The binder covers a patch of a dual specificity protein phosphatase made mostly of loops, with helices at its edges. The surface mixes aromatic and other nonpolar side chains with charged groups and exposed backbone.

The target sequence: MDSLQKQDLRRPKIHRAARGAPYQPPTLASLQRLLWVRQSATLNHINEVWPSLFLGDAYAARDKSKLTQLGITHIVNAAAGKFQVDTGAKFYRGMSLEYYGIEADDNPFFDLSVYFLPVARYIRAALSLPQGRVLVHCAMGVSRSATLVLAYLMIYENMTLVEAIQTVQAHRNICPNSGFLRQLQVLDNRLGQETGRL

The starting design, an 85-residue helical minibinder: SDGMTPSEKLKKKLDAMREYIEDKLKQIIKKILGRANTALSKILTGKKGKKQKDKILARLKKALEKAKNDILDAYHAIADEILSN

Folding the sequences together gives this model.
């Protein structure tokens, strides 16, 4: 039993009309093929994958000069912890930025879905600020953090899982683990039912 | 009790480890290809250079996919041996 069945994932505001033709929920295999298709994007430490929303690795998270240059105002660390990417409010002391740490493992059996809505709300609130620019990162910037960005795009930018993956992969090569993909499929199905896509 | 024998529990753990290994291999391959793309883009420019880059990356991807599959086949053989004893 996963945590998504216990959360109220309905959007708090306006019900939108269902999209046109009925959406076919993707299989795990089709998602893995989508992620494996030839990609033109180069792999950098940090990429802007959506307006004012950045996806990056531990190197980017520790590069204070680059963070200042990019105007980052909020950081989501999906690999928080003493033995992972051990930053936090103390590391960023003296910088004008907010910090949200999550002690997640890049493991198909780790339940990242408990963080989908709380993190999506945090990103949404940060992006609503006039100067809000958000970095979501983990150790490698391809699985934990990528999964949280995909969930945000699905919840608040009204994307299907396929659309969210295509959007992010245009800017950064990502590879969520198979467990995270299954958790995103559950979210996609639930959002599809709430919007009438399913 | 969960209704599984010790042998069934061991197989489930071995299958879980295979899934983890494959996920990590895929992530490593995508990193290698991304870095290769970056490096080759600096030296293979223009329309002709882009075509040469794409050919190199396609060959590298095929080689890395074969290596991944060979590793997973070896894991499967080891897992079968463990379950047989």
């Amino acid at each position: 039993m996963d945590s998504l069945q216990k959360q109220d994932l309905r959007r708090p505001k306006i019900h939108r009309a269902a999209r046109g033709a009925p959406y076919q929920p993707p299989t795990l295999a089709s998602l893995q093929r989508l992620l494996w298709v030839r990609q033109s994007a180069t792999l950098n430490h940090i990429n802007e994958v959506w307006p004012s929303l950045f996806l990056g690795d531990a190197y980017a998270a520790r590069d204070k000069s680059k963070l200042t240059q990019l105007g980052i105002t909020h950081i989501v660390n999906a690999a928080a912890g003493k033995f992972q990417v051990d930053t936090g409010a103390k590391f960023y002391r003296g910088m004008s930025l907010e910090y949200y740490g999550i002690e997640a493992d890049d493991n198909p059996f780790f339940d990242l879905s408990v963080y989908f809505l709380p993190v999506a709300r945090y990103i949404r609130a940060a992006l609503s600020l006039p100067q809000g620019r958000v970095l979501v990162h983990c150790a490698m910037g391809v699985s934990r953090s990528a999964t949280l960005v995909l969930a945000y795009l699905m919840i608040y930018e009204n994307m299907t899982l396929v659309e969210a993956i295509q959007t992010v992969q245009a800017h950064r090569n990502i590879c969520p683990n198979s467990g995270f993909l299954r958790q995103l499929q559950v979210l996609d199905n639930r959002l599809g039912q709430e919007t009438g896509r399913l | 009790s969960d209704g599984m024998t010790p042998s069934e529990k061991l197989k489930k753990k071995l299958d879980a480890m295979r899934e983890y290994i494959e996920d990590k291999l895929k992530q490593i391959i995508k990193k290698i290809l991304g870095r290769a793309n970056t490096a080759l883009s600096k030296i293979l420019t223009g329309k002709k250079g882009k075509k040469q880059k794409d050919k190199i990356l396609a060959r590298l991807k095929k080689a890395l996919e074969k290596a991944k599959n060979d590793i997973l086949d070896a894991y499967h053989a080891i897992a079968d041996e463990i379950l047989s004893n």

All structures and binding effects here are computed predictions, and none has been measured. Each candidate is built from, and compared with, the best design so far, called the parent.

## Candidate 1: A16M

Problem: Tell me if A16M, in the binder's first helix, compromises predicted binding.

Solution: It doesn't; it greatly strengthens it in the model. Both side chains rest against target F109, but the longer methionine probably covers the aromatic ring better. Although binder T38 loses contact with target T42, A16M is carried forward.

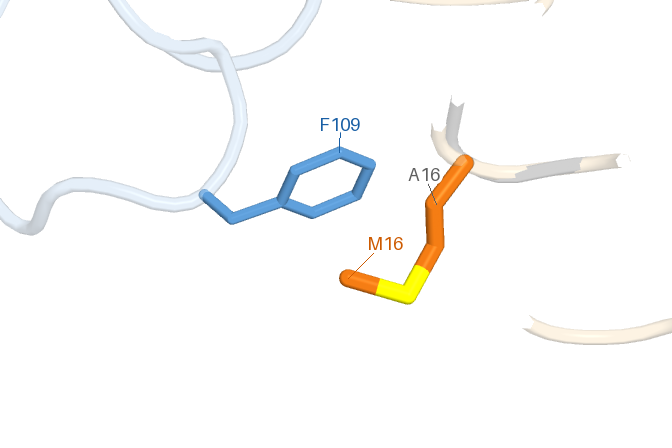
A16M beside target F109, with the old side chain gray, the new one orange and the target blue. Here and below, any dashes link polar atoms that lie close in one sampled model; the text counts only contacts that most of the models share.

## Candidate 2: D23H

Problem: Does the D23H variant hold the target more tightly?

Solution: Seemingly not; its predicted grip loosens sharply. In the first helix, D23 hydrogen-bonds to both the backbone and side chain of target S178. The bulkier histidine gives up those bonds for one to target D106, apparently a poor trade. The parent stays.

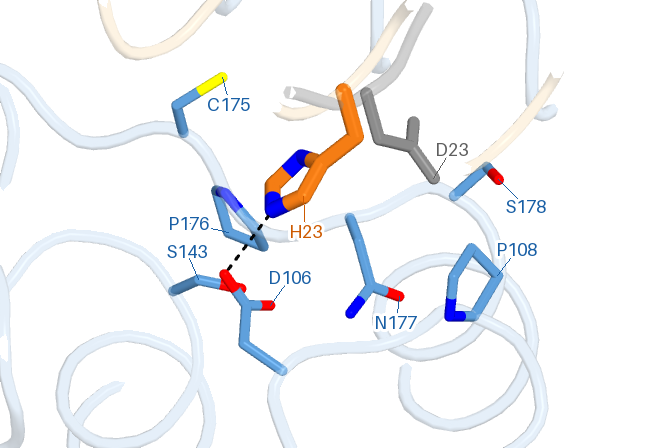
D23H among target D106, C175, N177 and S178.

## Candidate 3: K31V

Problem: We are deciding what to keep, so should the K31V variant bind worse than the parent?

Solution: No, it is predicted to bind better. This first-helix lysine lies against target M140, whereas valine meets target L43 and V142. A compact, uncharged side chain plausibly suits these greasy neighbours. K31V is kept.

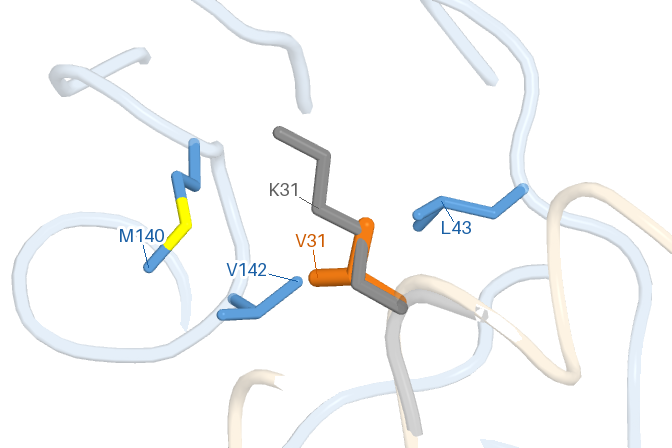
K31V with target L43, M140 and V142.

## Candidate 4: E19Y

Problem: Is E19Y something I'd regret ordering?

Solution: Probably; predicted binding gets far worse. From the first helix, E19 lies against target P108 and F109, hydrogen-bonds to target S178 and forms a salt bridge with target R182. Tyrosine finds no lasting contact to replace these, which likely explains the drop. E19 stays.

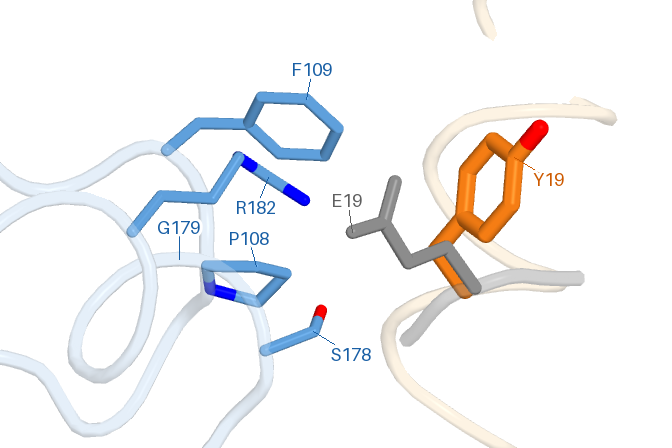
E19Y near target P108, F109, S178 and R182.

## Candidate 5: Y20M

Problem: Tell me if Y20M weakens the interaction.

Solution: No, modelled binding is about the same. The first-helix tyrosine touches target N107, while methionine touches P108 and F109 in the same target loop. The new contacts may simply offset the old, and the parent keeps Y20.

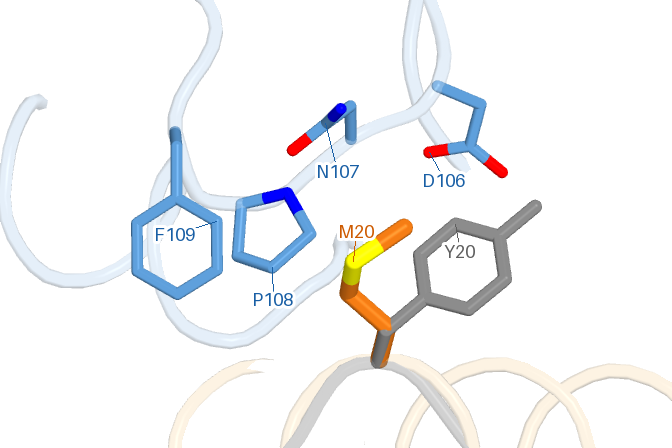
Y20M beside target N107, P108 and F109.

## Candidate 6: M16K

Problem: Does the M16K variant take a firmer hold?

Solution: Seemingly not; its predicted grip stays similar. Lysine leans on target F109 as methionine does. Both have a long, flexible stem that alanine lacks, suggesting that reach matters more here than the chemistry of the tip. M16 stays.

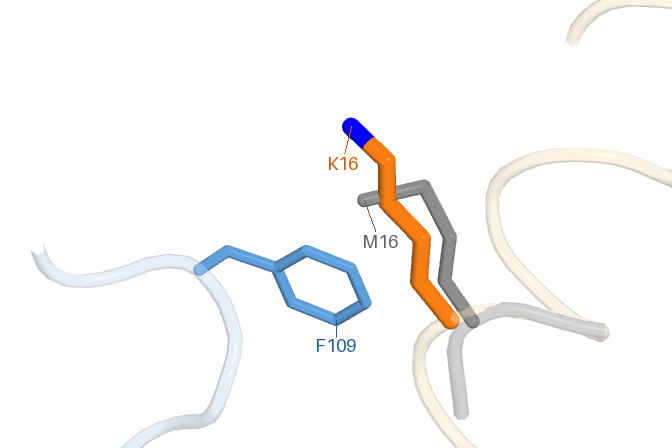
M16K next to target F109.

## Candidate 7: K61I

Problem: As we choose among designs, should we expect K61I to bind worse than the parent?

Solution: No, the prediction is about the same. From the second helix, K61 rests on target W36 and hydrogen-bonds to its backbone. Isoleucine only grazes target Q39, and binder K30 loses a hydrogen bond to target N173. These contacts appear dispensable, but the change is not adopted.

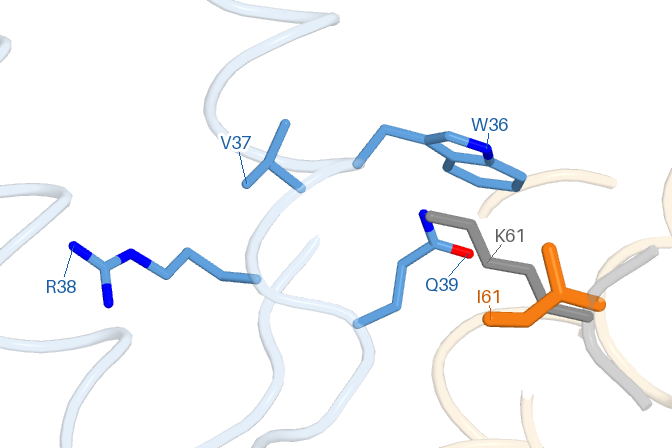
K61I near target W36 and Q39.

## Candidate 8: K30V and H76D

Problem: Would I regret ordering K30V together with H76D?

Solution: No, the pair improves predicted binding. In the first helix, K30 touches target W36 and hydrogen-bonds to target L35, Q169, N173 and I174. Valine keeps only close contact with target N173 and C175, while binder Y20 gains target P108 and binder V31 gains target M140. Position 76, in the binder's second helix, has no stable contact before or after.

Burying a charged lysine may cost more than its hydrogen bonds repay, but neither change is tested alone, so the credit belongs to the pair. Both are carried forward.

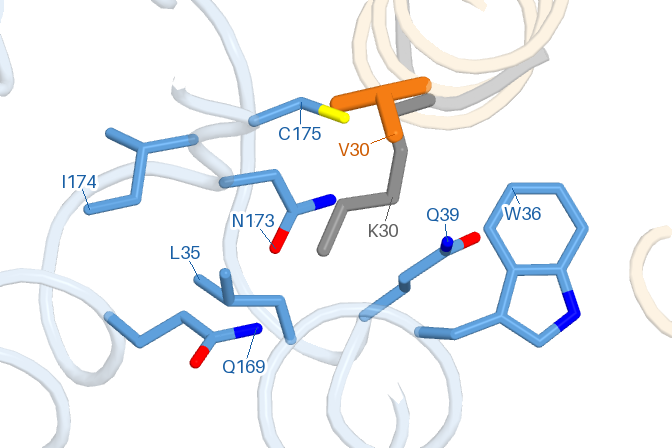
K30V among target W36, Q169, N173, I174 and C175.

## Candidate 9: N37G

Problem: Tell me if N37G compromises binding.

Solution: No, predicted binding is intact. The first-helix asparagine hydrogen-bonds to the backbone of target S40 and A41, while glycine merely brushes the latter. Those bonds may add little because water can take their place. The parent keeps N37.

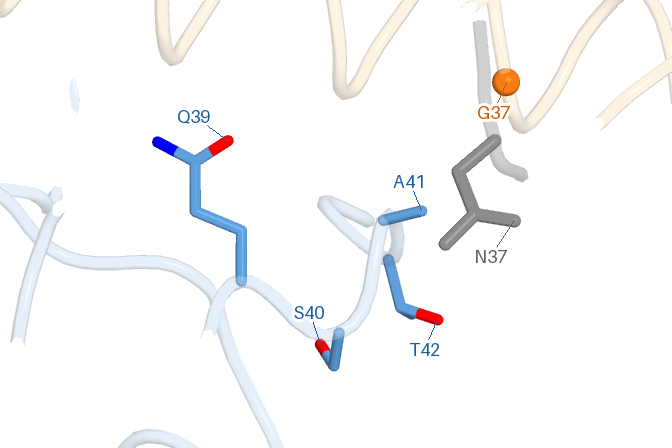
N37G beside target S40 and A41.

## Candidate 10: G3D and M16K

Problem: Does a variant with G3D and M16K cling more tightly?

Solution: Seemingly not; its computed grip is similar. Binder position 3 sits in a loop and makes no sustained target contact as either residue. Lysine again takes over methionine's contact with target F109, consistent with its behaviour alone. Neither change is kept.

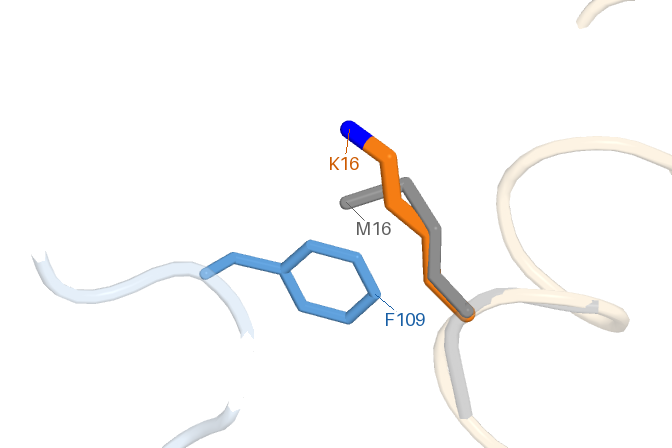
M16K against target F109.

## Candidate 11: Q27R

Problem: Before we decide what to keep, should Q27R bind worse than the parent?

Solution: Yes, it is predicted to be worse. In the first helix, Q27 fits against target V142 and C175, hydrogen-bonding to the latter's backbone and to target D106. Arginine forms a salt bridge with that aspartate, but loses target C175 and comes close to the target's positively charged R144. Binder Y20 and K26 also lose contacts. Repulsion and poorer fit probably outweigh the new bridge, and Q27 stays.

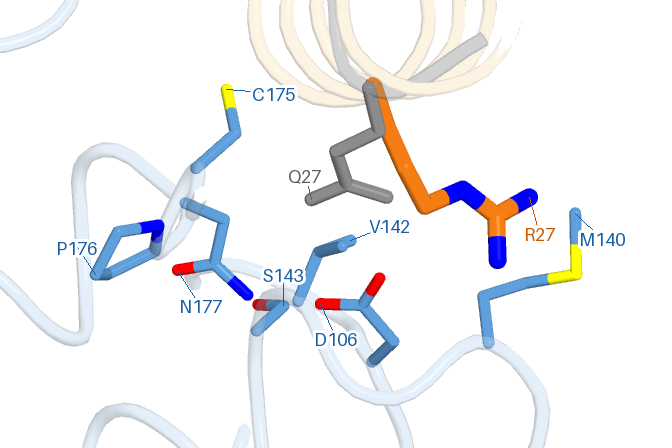
Q27R among target D106, V142 and C175.

## Candidate 12: E19N

Problem: Is E19N an order I'd regret, binding-wise?

Solution: Probably; modelled binding gets worse. Asparagine keeps the hydrogen bond to target S178, but is shorter and neutral, and loses the salt bridge to target R182 and the contacts with target P108 and F109. The surviving bond may be why the penalty is milder than with tyrosine. E19 is retained.

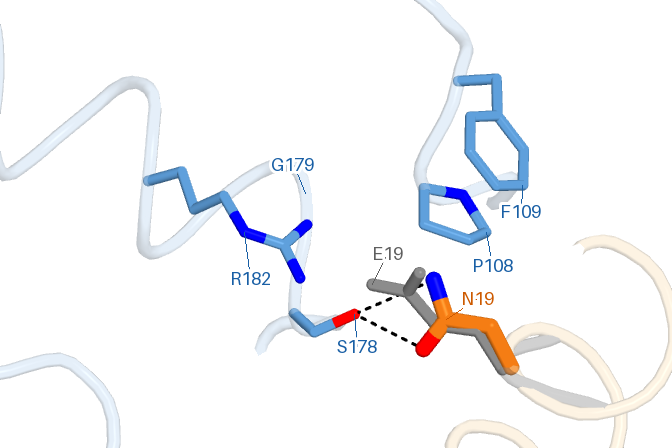
E19N near target P108, F109, S178 and R182.

## Candidate 13: V30L and N37L

Problem: Tell me if combining V30L and N37L compromises binding.

Solution: Yes, predicted binding suffers. Binder L30 adds contacts with target V142 and I174, while binder L37 swaps hydrogen bonds for nonpolar contact along target S40 to T42. Meanwhile, binder V31 loses target M140 and V142, and binder T38 loses its bond to target N44. The leucines may disturb their neighbours, though neither can be blamed alone. Both are dropped.

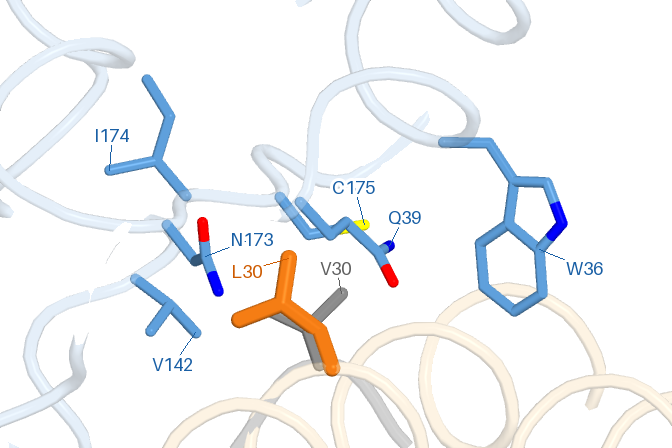
V30L with target V142, N173, I174 and C175.

## Candidate 14: G34R

Problem: Does the G34R variant hold on more tightly?

Solution: Seemingly not; its predicted grip loosens. The backbone of this first-helix glycine hydrogen-bonds to that of target L43. Arginine loses the bond and pairs with target D57, but also approaches the like charge of target R172. Binder V31 loses target L43 and V142 too, suggesting that the helix needs glycine to sit close. G34 stays.

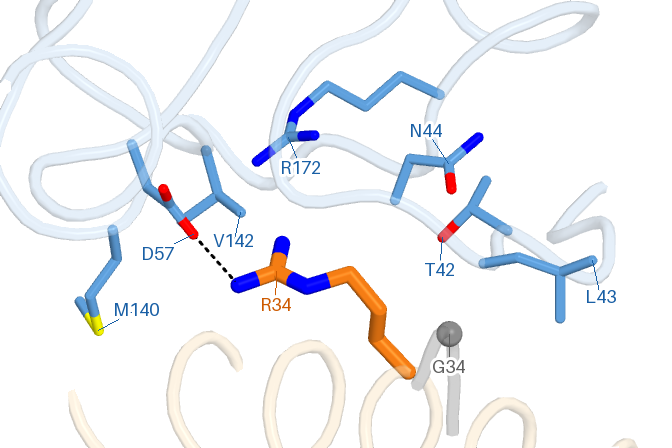
G34R among target L43, D57, V142 and R172.

## Candidate 15: D23N

Problem: For our shortlist, may I ask whether D23N should bind worse than the parent?

Solution: No, it is expected to bind about equally well. Asparagine preserves aspartate's hydrogen bonds to target S178 and its contact with target N177, though some contacts elsewhere slip. Shape and hydrogen bonding seem to matter more here than charge. The parent is unchanged.

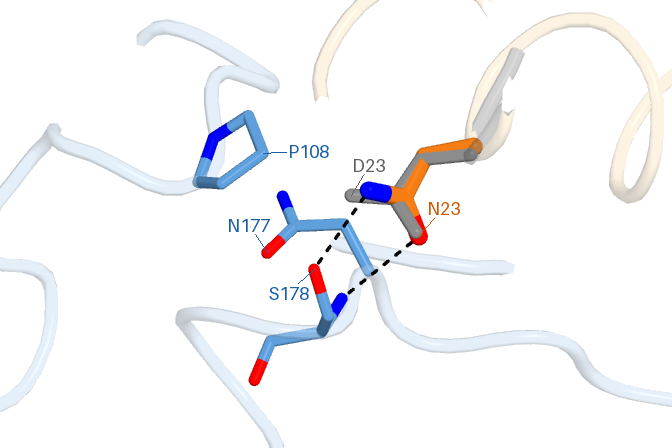
D23N beside target P108, N177 and S178.

## Candidate 16: V30M and G34L

Problem: Would I be sorry to have ordered V30M with G34L?

Solution: Probably; computed binding gets much worse. Binder M30 adds contacts with target V142 and I174, and binder L34 presses against target L43 and N173, but glycine's backbone hydrogen bond disappears. Binder Q27 and V31 both lose target V142. Crowding at position 34 would fit the arginine result, although the two changes cannot be separated. Neither is kept.

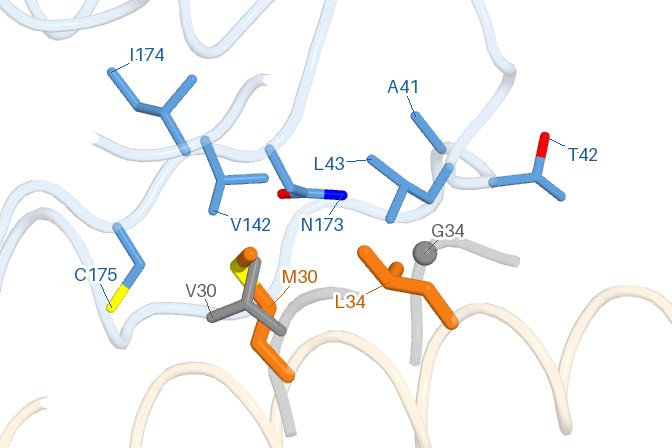
V30M and G34L with target L43, V142, N173 and C175.

## Candidate 17: D23Y

Problem: Tell me if D23Y undermines binding.

Solution: Yes, predicted binding is severely weakened. Tyrosine still touches target N177 but loses the hydrogen bonds to target S178. As with histidine, a ring seems unable to reproduce the geometry that aspartate and asparagine share. D23 stays.

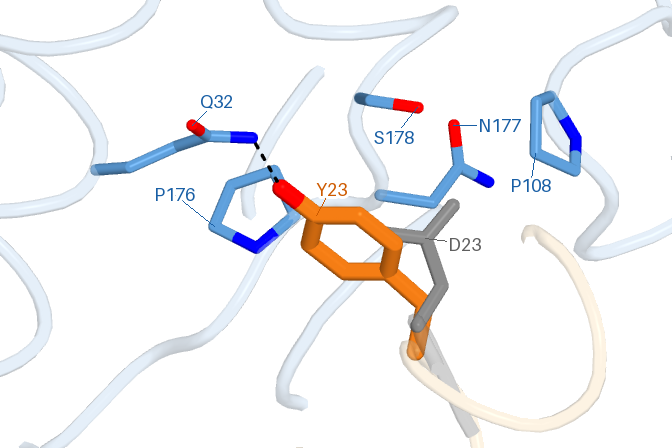
D23Y near target P108, N177 and S178.

## The resulting design

The best design is candidate 8, which carries A16M, K30V, K31V and H76D. It is predicted to bind far better than the start, and its interface is modelled with confidence.

Its sequence: SDGMTPSEKLKKKLDMMREYIEDKLKQIIVVILGRANTALSKILTGKKGKKQKDKILARLKKALEKAKNDILDAYDAIADEILSN

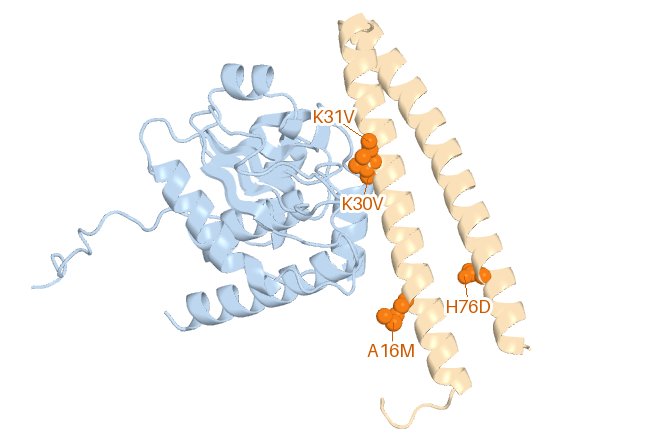
The final complex, with the target pale blue, the binder pale orange and side chains that differ from the start as orange spheres.

## What this target wants

The predictions favor an interface carried mainly by the binder's first helix. Its polar anchors are glutamate at 19 for target S178 and R182, aspartate or asparagine at 23 for target S178, and glutamine at 27 between target D106 and C175.

Around these, they favor a long side chain such as methionine or lysine at binder position 16, against target F109, and valine at 31, against target L43 and V142. Glycine at 34 appears to let the backbones meet. Valine at 30 also looks suitable, though its gain is seen only alongside H76D. Binder positions 20, 37 and 61 tolerate the single changes tried.

The models argue against rings at binder positions 19 and 23, a short neutral residue at 19, arginine at 27 or 34, and larger residues at 30 paired with leucine at 34 or 37. On this surface, they favor preserving a close fit over adding a salt bridge or bulk that disturbs it.